# Mutating an antibody Fv against an archaeal peptidase A2 domain-containing protein

Target sequence: MSSFGIETMSESTTFDYIDNDPLVVVTLVNSVSNKKVNAYAYLDTGSDAVVVPRDLWLKLGLEMTHRSNVSAVGGIVTAWYTRINLEFLENKHRNIIAFYQDDGDVLIGRNILDKYSVTFDGRNSKLSIL

Starting Fv, with heavy (HC) and light (LC) chains each numbered sequentially: VH: QVQLVQSGAEVKETGESLNISCKVSGNDDYVIPLSWVRQMPGNGLEWMGRIIIYRGKPNYRPSFQGHVTISADKSTSTAYLQWRSLKASDTAMYYCAREYFHQNSKSGFSVYFDIWGQGTMVTVSS VL: EIVMTQSPLTLPVTPGAPASISCRSSQSLLRSEGNSLLDWYLQKPGQSPQLLIYLASKRASGVPDRFSGSGSGTDFTLKISRVEAEDVGVYYCMQGKKNRDFGQGTRLEIK

The two are predicted to dock like this:
């Protein structure tokens, strides 16, 4: 498995929040078909992995190739996932686990976020990424 | 070829409700951020608010907050602008416009309106 | 919330002459990476607006090179090196840093 090719980042990039949320733009890529979509994604330190909602999952042509049963409020649920490529801040992230969900935001979890130094400045509605 | 197709012109009376639409037609990506822009007769352009269609949460210019409702249907790639009770001052041309974006770590997000709808004229009489 | 002030509000121009439109913002439009989030739009008579310039100086696809934008921070200029009859319309600057705000417009006329 290739390592991420993120170089040492010497300068931060600062963004205003989008619609009062800490959103970024990412490109999600079906690594088999090379089909791509751009999306606004919520940076979510509470998520271990990328999460992709149904409408975007279908638009990308992703398949439900793997499943895991996980404990949740109300019992056991099936968590479907696959592997995708993801482009963020002109960096390419390959073979990233992405979980399916029926609805909601695209979430960028710690499998991506831990490659960066991220500052959420809610007081000024600004996001900084190093 | 991507187009924004708006619903047709409306002639209404004060106090009536109204819903106008803006549909993304043609091949497009998943993210469809759409703004509504008002142009009162003889006046310039006013940004009213924006919705990222798949998120369904609008962001309003404060002066329009509570006066109109912006919503979307992601299954049809359509945004809506709605009034509960029209006023004569709502007489205007209403445009929708798509925000283009692409990733660029130096630029962050590119934010400009690359595609505009044809406009919906709303005339409200007393 | 960001006031965008254009001058002049009406600009009569002899065909073939240069034209210059100023736009000033009440707050800096400069983003940390060095770009200014300022666009220019043209609304020709009876038409929807169309993008001319984005990021203060970048021409949109299909826009003739006689159009150029310059400026940074709070002060911006749109120039037309040689005005043609098809350039008639109202020119708007717009800031994209916090929500969106348009200038009041500059009406370009052929005299």
């Amino acid at each position: 498995m290739s390592s991420f090719g993120i170089e040492t980042m010497s300068e931060s990039t600062t963004f205003d929040y989008i619609d009062n949320d800490p959103l970024v733009v990412v490109t999600l890529v079906n690594s088999v078909s090379n089909k791509k979509v751009n999306a606004y994604a919520y940076l979510d330190t509470g998520s271990d992995a990328v999460v992709v909602p149904r409408d975007l999952w279908l638009k990308l042509g992703l398949e439900m190739t793997h499943r895991s049963n996980v404990s949740a409020v109300g019992g056991i649920v099936t968590a479907w996932y696959t592997r995708i490529n993801l482009e963020f801040l002109e960096n390419k992230h390959r073979n990233i686990i992405a979980f399916y969900q029926d609805d909601g935001d695209v979430l960028i979890g710690r499998n991506i976020l831990d490659k960066y130094s991220v500052t959420f400045d809610g007081r000024n509605s600004k996001l900084s990424i190093l | 070829q991507v187009q924004l197709v708006q619903s047709g012109a409306e002639v209404k009376e004060t106090g009536e409700s109204l819903n106008i639409s803006c549909k993304v037609s043609g091949n497009d990506d998943y993210v469809i951020p759409l703004s509504w822009v008002r142009q009162m007769p003889g006046n310039g352009l006013e940004w009213m608010g924006r919705i990222i269609i798949y998120r369904g949460k609008p962001n309003y210019r404060p002066s329009f907050q509570g006066h109109v409702t912006i919503s979307a249907d992601k299954s049809t790639s359509t945004a809506y602008l709605q009034w509960r009770s029209l006023k004569a001052s709502d007489t205007a041309m209403y445009y929708c416009a798509r925000e283009y974006f692409h990733q660029n770590s130096k630029s962050g997000f590119s934010v400009y309106f690359d595609i505009w709808g044809q406009g919906t004229m709303v005339t409200v009489s007393s | 919330e960001i006031v965008m002030t254009q001058s002049p509000l009406t600009l009569p121009v002899t065909p073939g002459a240069p034209a210059s439109i100023s736009c000033r913002s009440s707050q800096s439009l400069l983003r940390s990476e060095g770009n200014s989030l300022l666009d220019w739009y043209l609304q020709k008579p009876g038409q929807s607006p169309q993008l001319l310039i984005y990021l203060a100086s970048k021409r949109a696809s299909g826009v003739p090179d006689r159009f150029s934008g310059s400026g940074s921070g709070t002060d911006f200029t749109l120039k037309i090196s040689r005005v043609e009859a098809e350039d008639v319309g109202v020119y708007y600057c717009m800031q994209g840093k916090k929500n969106r705000d348009f200038g009041q417009g500059t009406r370009l006329e052929i005299k």

All structures and effects on binding come from prediction, not measurement.

## HC Asp28 to Ile, HC Ser105 to Arg, LC Ser32 to Arg

The calculation strongly disfavored this mutant. HC Asp28 had formed a backbone hydrogen bond with target Lys59, HC Ser105 had hydrogen-bonded to target Thr13 and Glu90, and LC Ser32 to the target Thr14 backbone. The mutant could not be placed reliably, leaving the cause open.

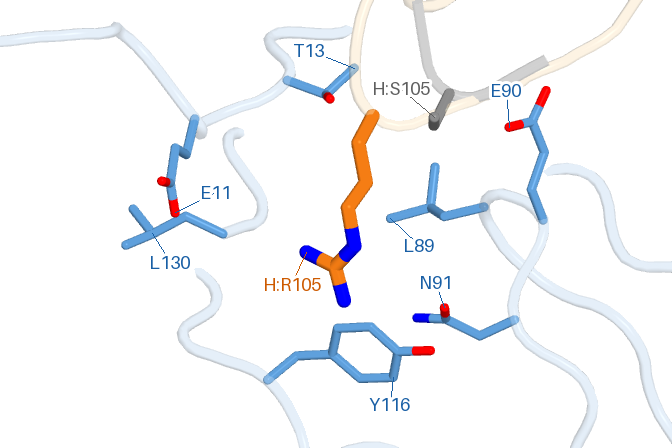
HC Ser105 to Arg near target Thr13, Leu89 and Glu90, with the old side chain gray, the new one orange and the target blue. Only one of the repeated predictions is pictured each time, with dashes for its possible hydrogen bonds; the text counts only contacts that most of the models share.

## HC Asn59 to Asp, LC Arg31 to Ser

Predicted affinity was far lower, and the binding mode uncertain. HC Asn59, in CDR-H2, had hydrogen-bonded to target Asp19, while LC Arg31 only grazed target Thr14. Replacing an amide with a carboxylate may have turned that bond into repulsion.

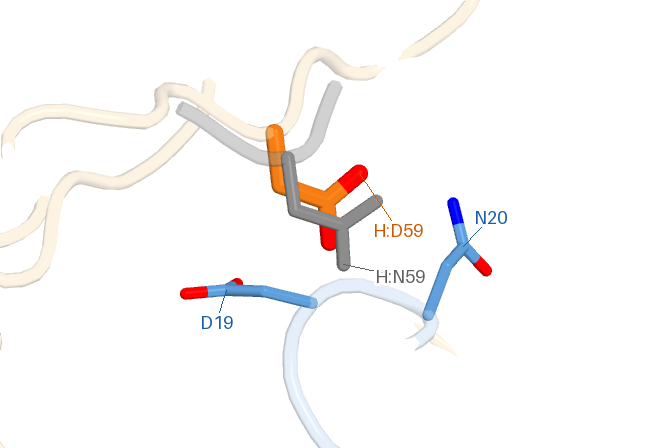
HC Asn59 to Asp beside target Asp19 and Asn20.

## HC Asp29 to Gly, HC Pro33 to Leu

This pair ranked much worse and gave no dependable complex. HC Pro33 had rested against target Tyr40, and HC Asp29 had brushed target Asn38. Losing a proline and gaining a glycine could both have loosened CDR-H1.

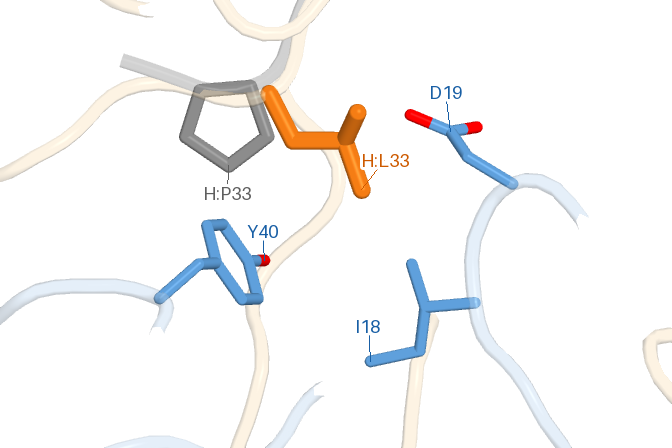
HC Pro33 to Leu with target Ile18, Asp19 and Tyr40.

## HC Ile32 to Tyr, LC Ser32 to Asp, LC Glu33 to Gln

The predicted effect was positive, making this mutant the running best. None of the new residues touched the target consistently, and the bond from LC position 32 to target Thr14 disappeared. HC Phe101 gained packing against target Ala39, while HC Ser105 lost its backbone bond to target Glu90. These changes did not clearly explain the improvement.

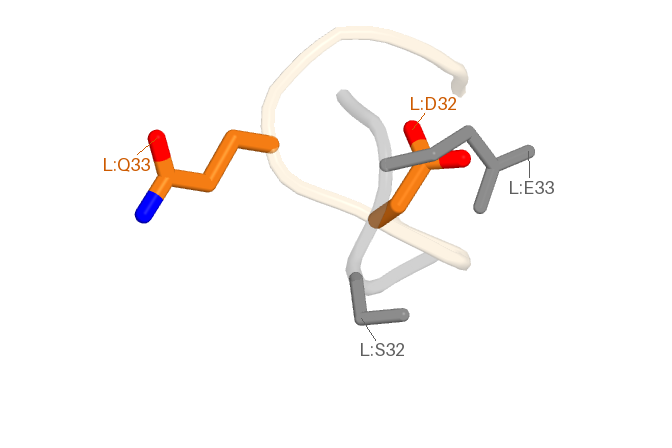
LC Ser32 to Asp and LC Glu33 to Gln, with the old binder overlaid on the new pose and no target residue close enough to draw.

## HC Val31 to Leu, HC Asn59 to Arg

This mutant ranked worse than the running best, with an uncertain placement. HC Val31 had nestled against target Val37, Leu56 and Lys59, where leucine may have been too large. Arginine offered a charge complementary to target Asp19, but perhaps fitted less well than the short asparagine.

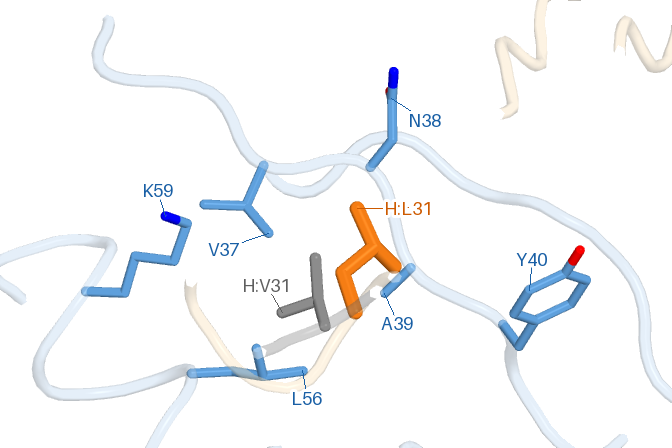
HC Val31 to Leu, overlaid on the earlier pose, among target Val37, Leu56 and Lys59.

## HC Tyr30 to Val, HC Lys106 to Glu

These mutations were predicted to boost binding and were carried forward. HC Val30 kept the tyrosine's contact with target Asp55, suggesting that the ring was unnecessary. HC Lys106 had been marginally in reach of target Glu90, and glutamate made no lasting contact. The source of the gain was unclear.

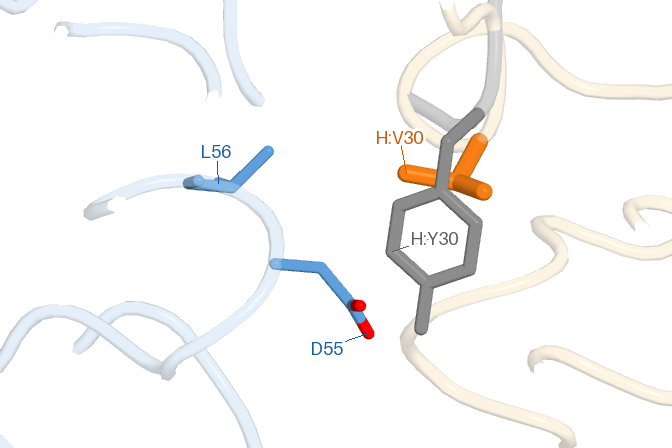
HC Tyr30 to Val beside target Asp55 and Leu56.

## HC Asn59 to Glu, LC Arg31 to Thr

The predicted effect was strongly negative, with no trustworthy binding mode. LC Arg31 had only skimmed target Phe15, whereas HC Asn59 still bonded to target Asp19. With Asp, Arg and Glu all in disfavored mutants, a small neutral amide seemed to suit this spot, although none was tested alone.

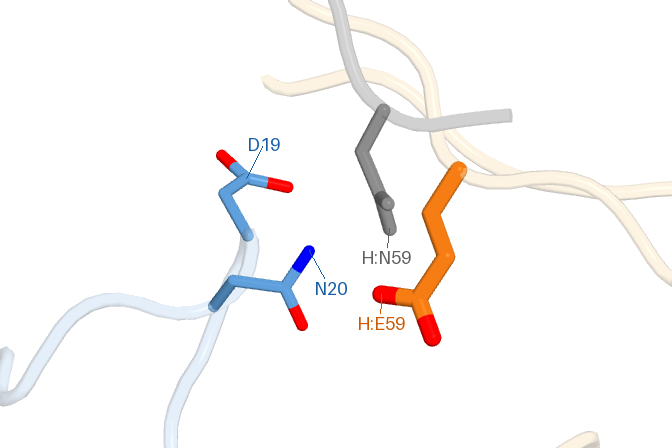
HC Asn59 to Glu facing target Asp19 and Asn20.

## HC Lys57 to Arg, HC Phe109 to Trp

Both substitutions were conservative, yet together they ranked far worse, and the complex became uncertain. HC Lys57 had formed a salt bridge with target Asp21, and HC Phe109 had lain against target Val25. Since arginine preserved the charge, crowding by the larger indole was a plausible cause.

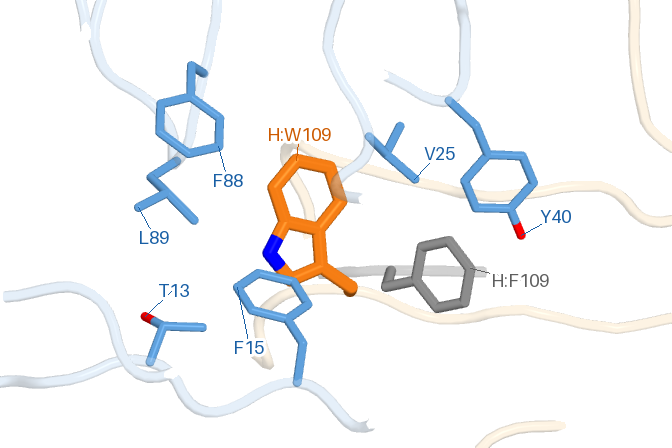
HC Phe109 to Trp near target Phe15, Val25 and Tyr40.

## HC Phe101 to Val, HC Gln103 to Val

Predicted affinity was essentially unchanged, so the running best stayed. In CDR-H3, HC Val101 retained packing with target Val25 and Tyr40 and the backbone hydrogen bond to Asn38, but lost packing with Asn38 and Ala39. HC position 103 switched from target Val25 to Asn38, perhaps compensating.

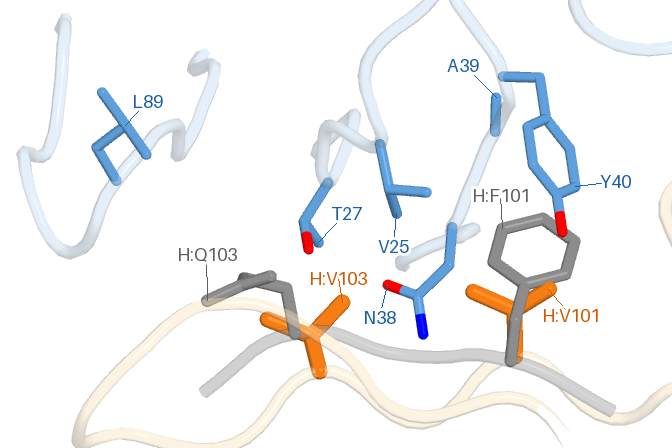
HC Phe101 to Val and HC Gln103 to Val over target Val25, Asn38 and Tyr40.

## HC Arg55 to Tyr, HC Ser105 to Lys, LC Lys98 to Gln

This combination was heavily disfavored by the calculation, and the Fv shifted. HC Arg55 had made salt bridges with target Asp21 and Asp105, while tyrosine instead bonded to the target Tyr40 backbone. HC position 105 moved from target Glu90 to Leu89. LC position 98 lost contact with target Asp16, along with an unfavorable approach to target Lys126. The missing salt bridges probably mattered most.

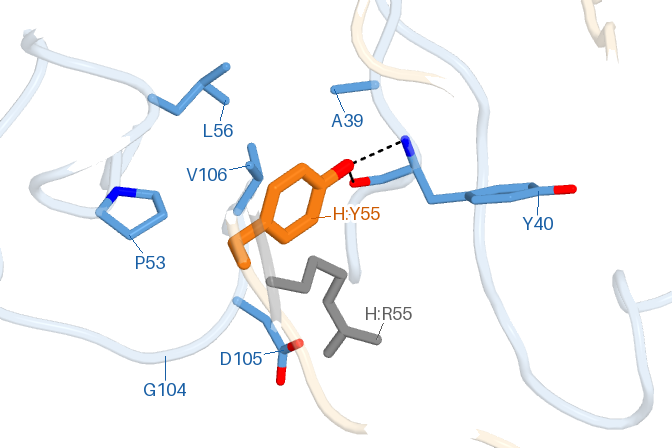
HC Arg55 to Tyr near target Tyr40 and Asp105, with the old binder overlaid on the new pose.

## HC Arg55 to Lys, HC Tyr100 to Ser, LC Asp32 to Tyr

The mutations were predicted to diminish binding sharply, and no reliable structure emerged. In the running best, LC Asp32 bonded to the target Thr14 backbone and HC Tyr100 lightly touched target Asn38. Lysine kept the charge of HC Arg55, but may have lacked the broad guanidinium group needed to span two target aspartates.

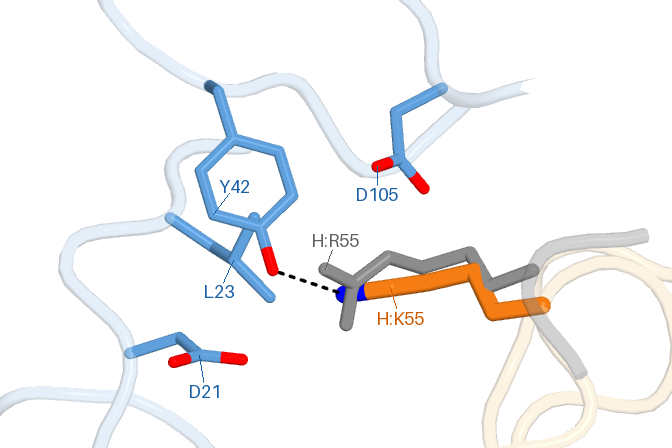
HC Arg55 to Lys with target Asp21, Leu23 and Asp105.

## HC Ile52 to Thr, HC Ser105 to Arg

This mutant ranked better and became the running best. HC position 52 gave up its contact with target Tyr40. Where serine had merely touched target Glu90, HC Arg105 lay against target Glu11 and Leu89, made a backbone hydrogen bond with Glu90 and bonded to the Ile129 backbone. The Fv shifted, bringing HC Tyr54 and framework HC Lys74 to target Asp55, and HC Gln103 to target Phe15.

Arginine's reach may have helped, but it had also appeared in the disfavored first mutant, so its value apparently depended on the other residues.

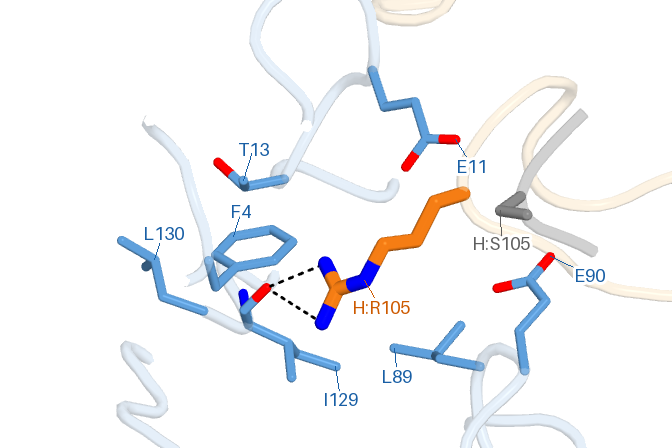
HC Ser105 to Arg among target Glu11, Leu89, Glu90 and Ile129, with the old binder overlaid on the new pose.

## HC Ser107 to Leu, LC Gly96 to Ser

The calculation was indifferent to this pair, which was not kept. Neither position engaged the target consistently before or after, although HC Arg105 gained a hydrogen bond to the target Ser12 backbone.

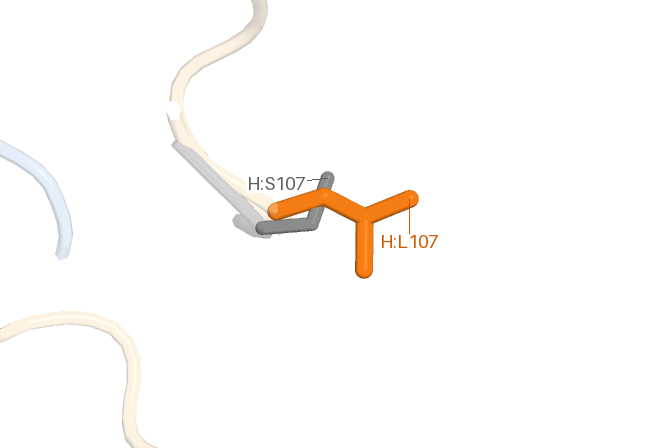
HC Ser107 to Leu, with no target residue close enough to draw.

## HC Asp28 to Glu, HC Arg55 to Ile

Predicted affinity was much lower. HC Glu28 preserved the backbone bond with target Lys59 and added packing there, but HC Ile55 lost the salt bridge to target Asp105 and found no replacement. As with Tyr and Lys, the result suggested a preference for arginine at this acidic patch.

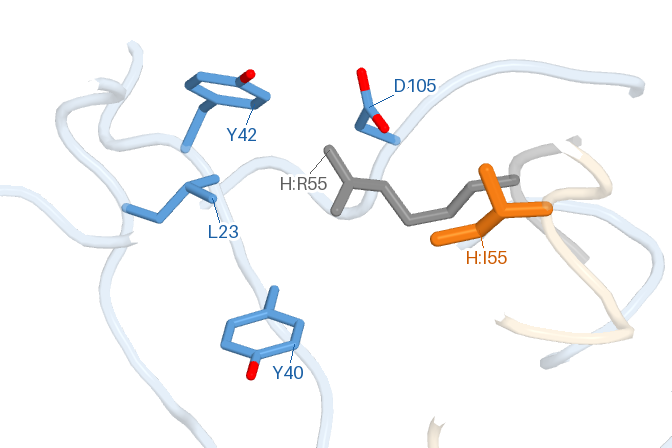
HC Arg55 to Ile near target Leu23, Tyr42 and Asp105.

## HC Phe109 to Leu, LC Leu37 to Gly

The calculation favored this mutant, and both mutations were kept. HC Phe109 had contacted target Ile18, Val25 and Tyr40, whereas leucine touched only Ile18. LC position 37 had no stable target contact either way. Fewer contacts did not explain the gain, though the earlier tryptophan mutant also hinted at limited room.

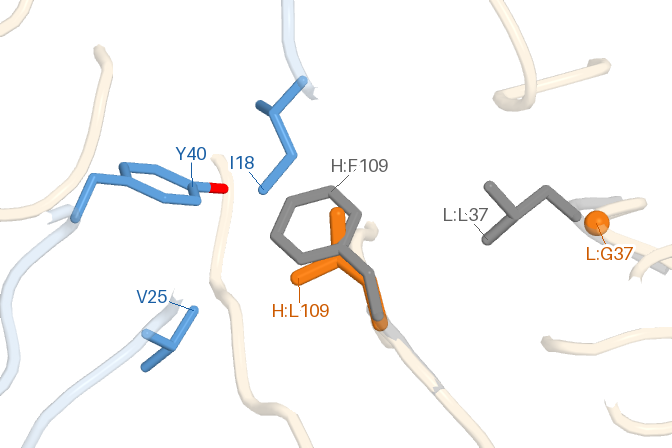
HC Phe109 to Leu and LC Leu37 to Gly, with target Ile18, Val25 and Tyr40.

## The resulting design

That last mutant was the best overall, ranking far better than the start with a confidently predicted interface. It carried HC Val30, Tyr32, Thr52, Arg105, Glu106 and Leu109, and LC Asp32, Gln33 and Gly37.

Final sequence: VH: QVQLVQSGAEVKETGESLNISCKVSGNDDVVYPLSWVRQMPGNGLEWMGRITIYRGKPNYRPSFQGHVTISADKSTSTAYLQWRSLKASDTAMYYCAREYFHQNRESGLSVYFDIWGQGTMVTVSS VL: EIVMTQSPLTLPVTPGAPASISCRSSQSLLRDQGNSGLDWYLQKPGQSPQLLIYLASKRASGVPDRFSGSGSGTDFTLKISRVEAEDVGVYYCMQGKKNRDFGQGTRLEIK

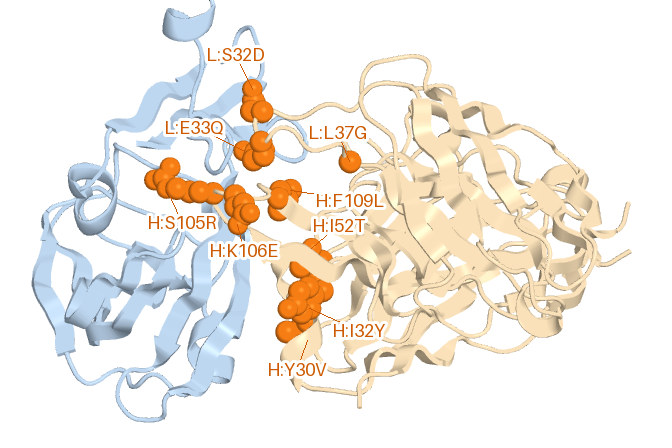
The final complex, with the target pale blue, the binder pale orange and the mutated side chains as orange spheres.

## What the predictions favored against this target

The predictions favored positive side chains facing target aspartates: HC Arg50 at Asp19, HC Lys74 at Asp55 and, most clearly, HC Arg55 at Asp105. Acidic HC Asp28 and LC Asp32 paired with target Lys59 and Lys126, although the latter pairing left LC Asp32 near the like-charged target Asp16.

Target Ile18, Val25 and Tyr40 suited modest hydrophobic side chains, supplied by HC Leu109, Phe101 and Pro33. HC Tyr54 covered target Pro53 and Leu56, while HC Gln103, HC Arg105 and LC Gln33 hydrogen-bonded to the target backbone.

The predictions argued against replacing HC Arg55 or Pro33, placing a charge at HC position 59, and enlarging HC positions 31 or 109. Because every mutant combined mutations, these preferences remained inferences.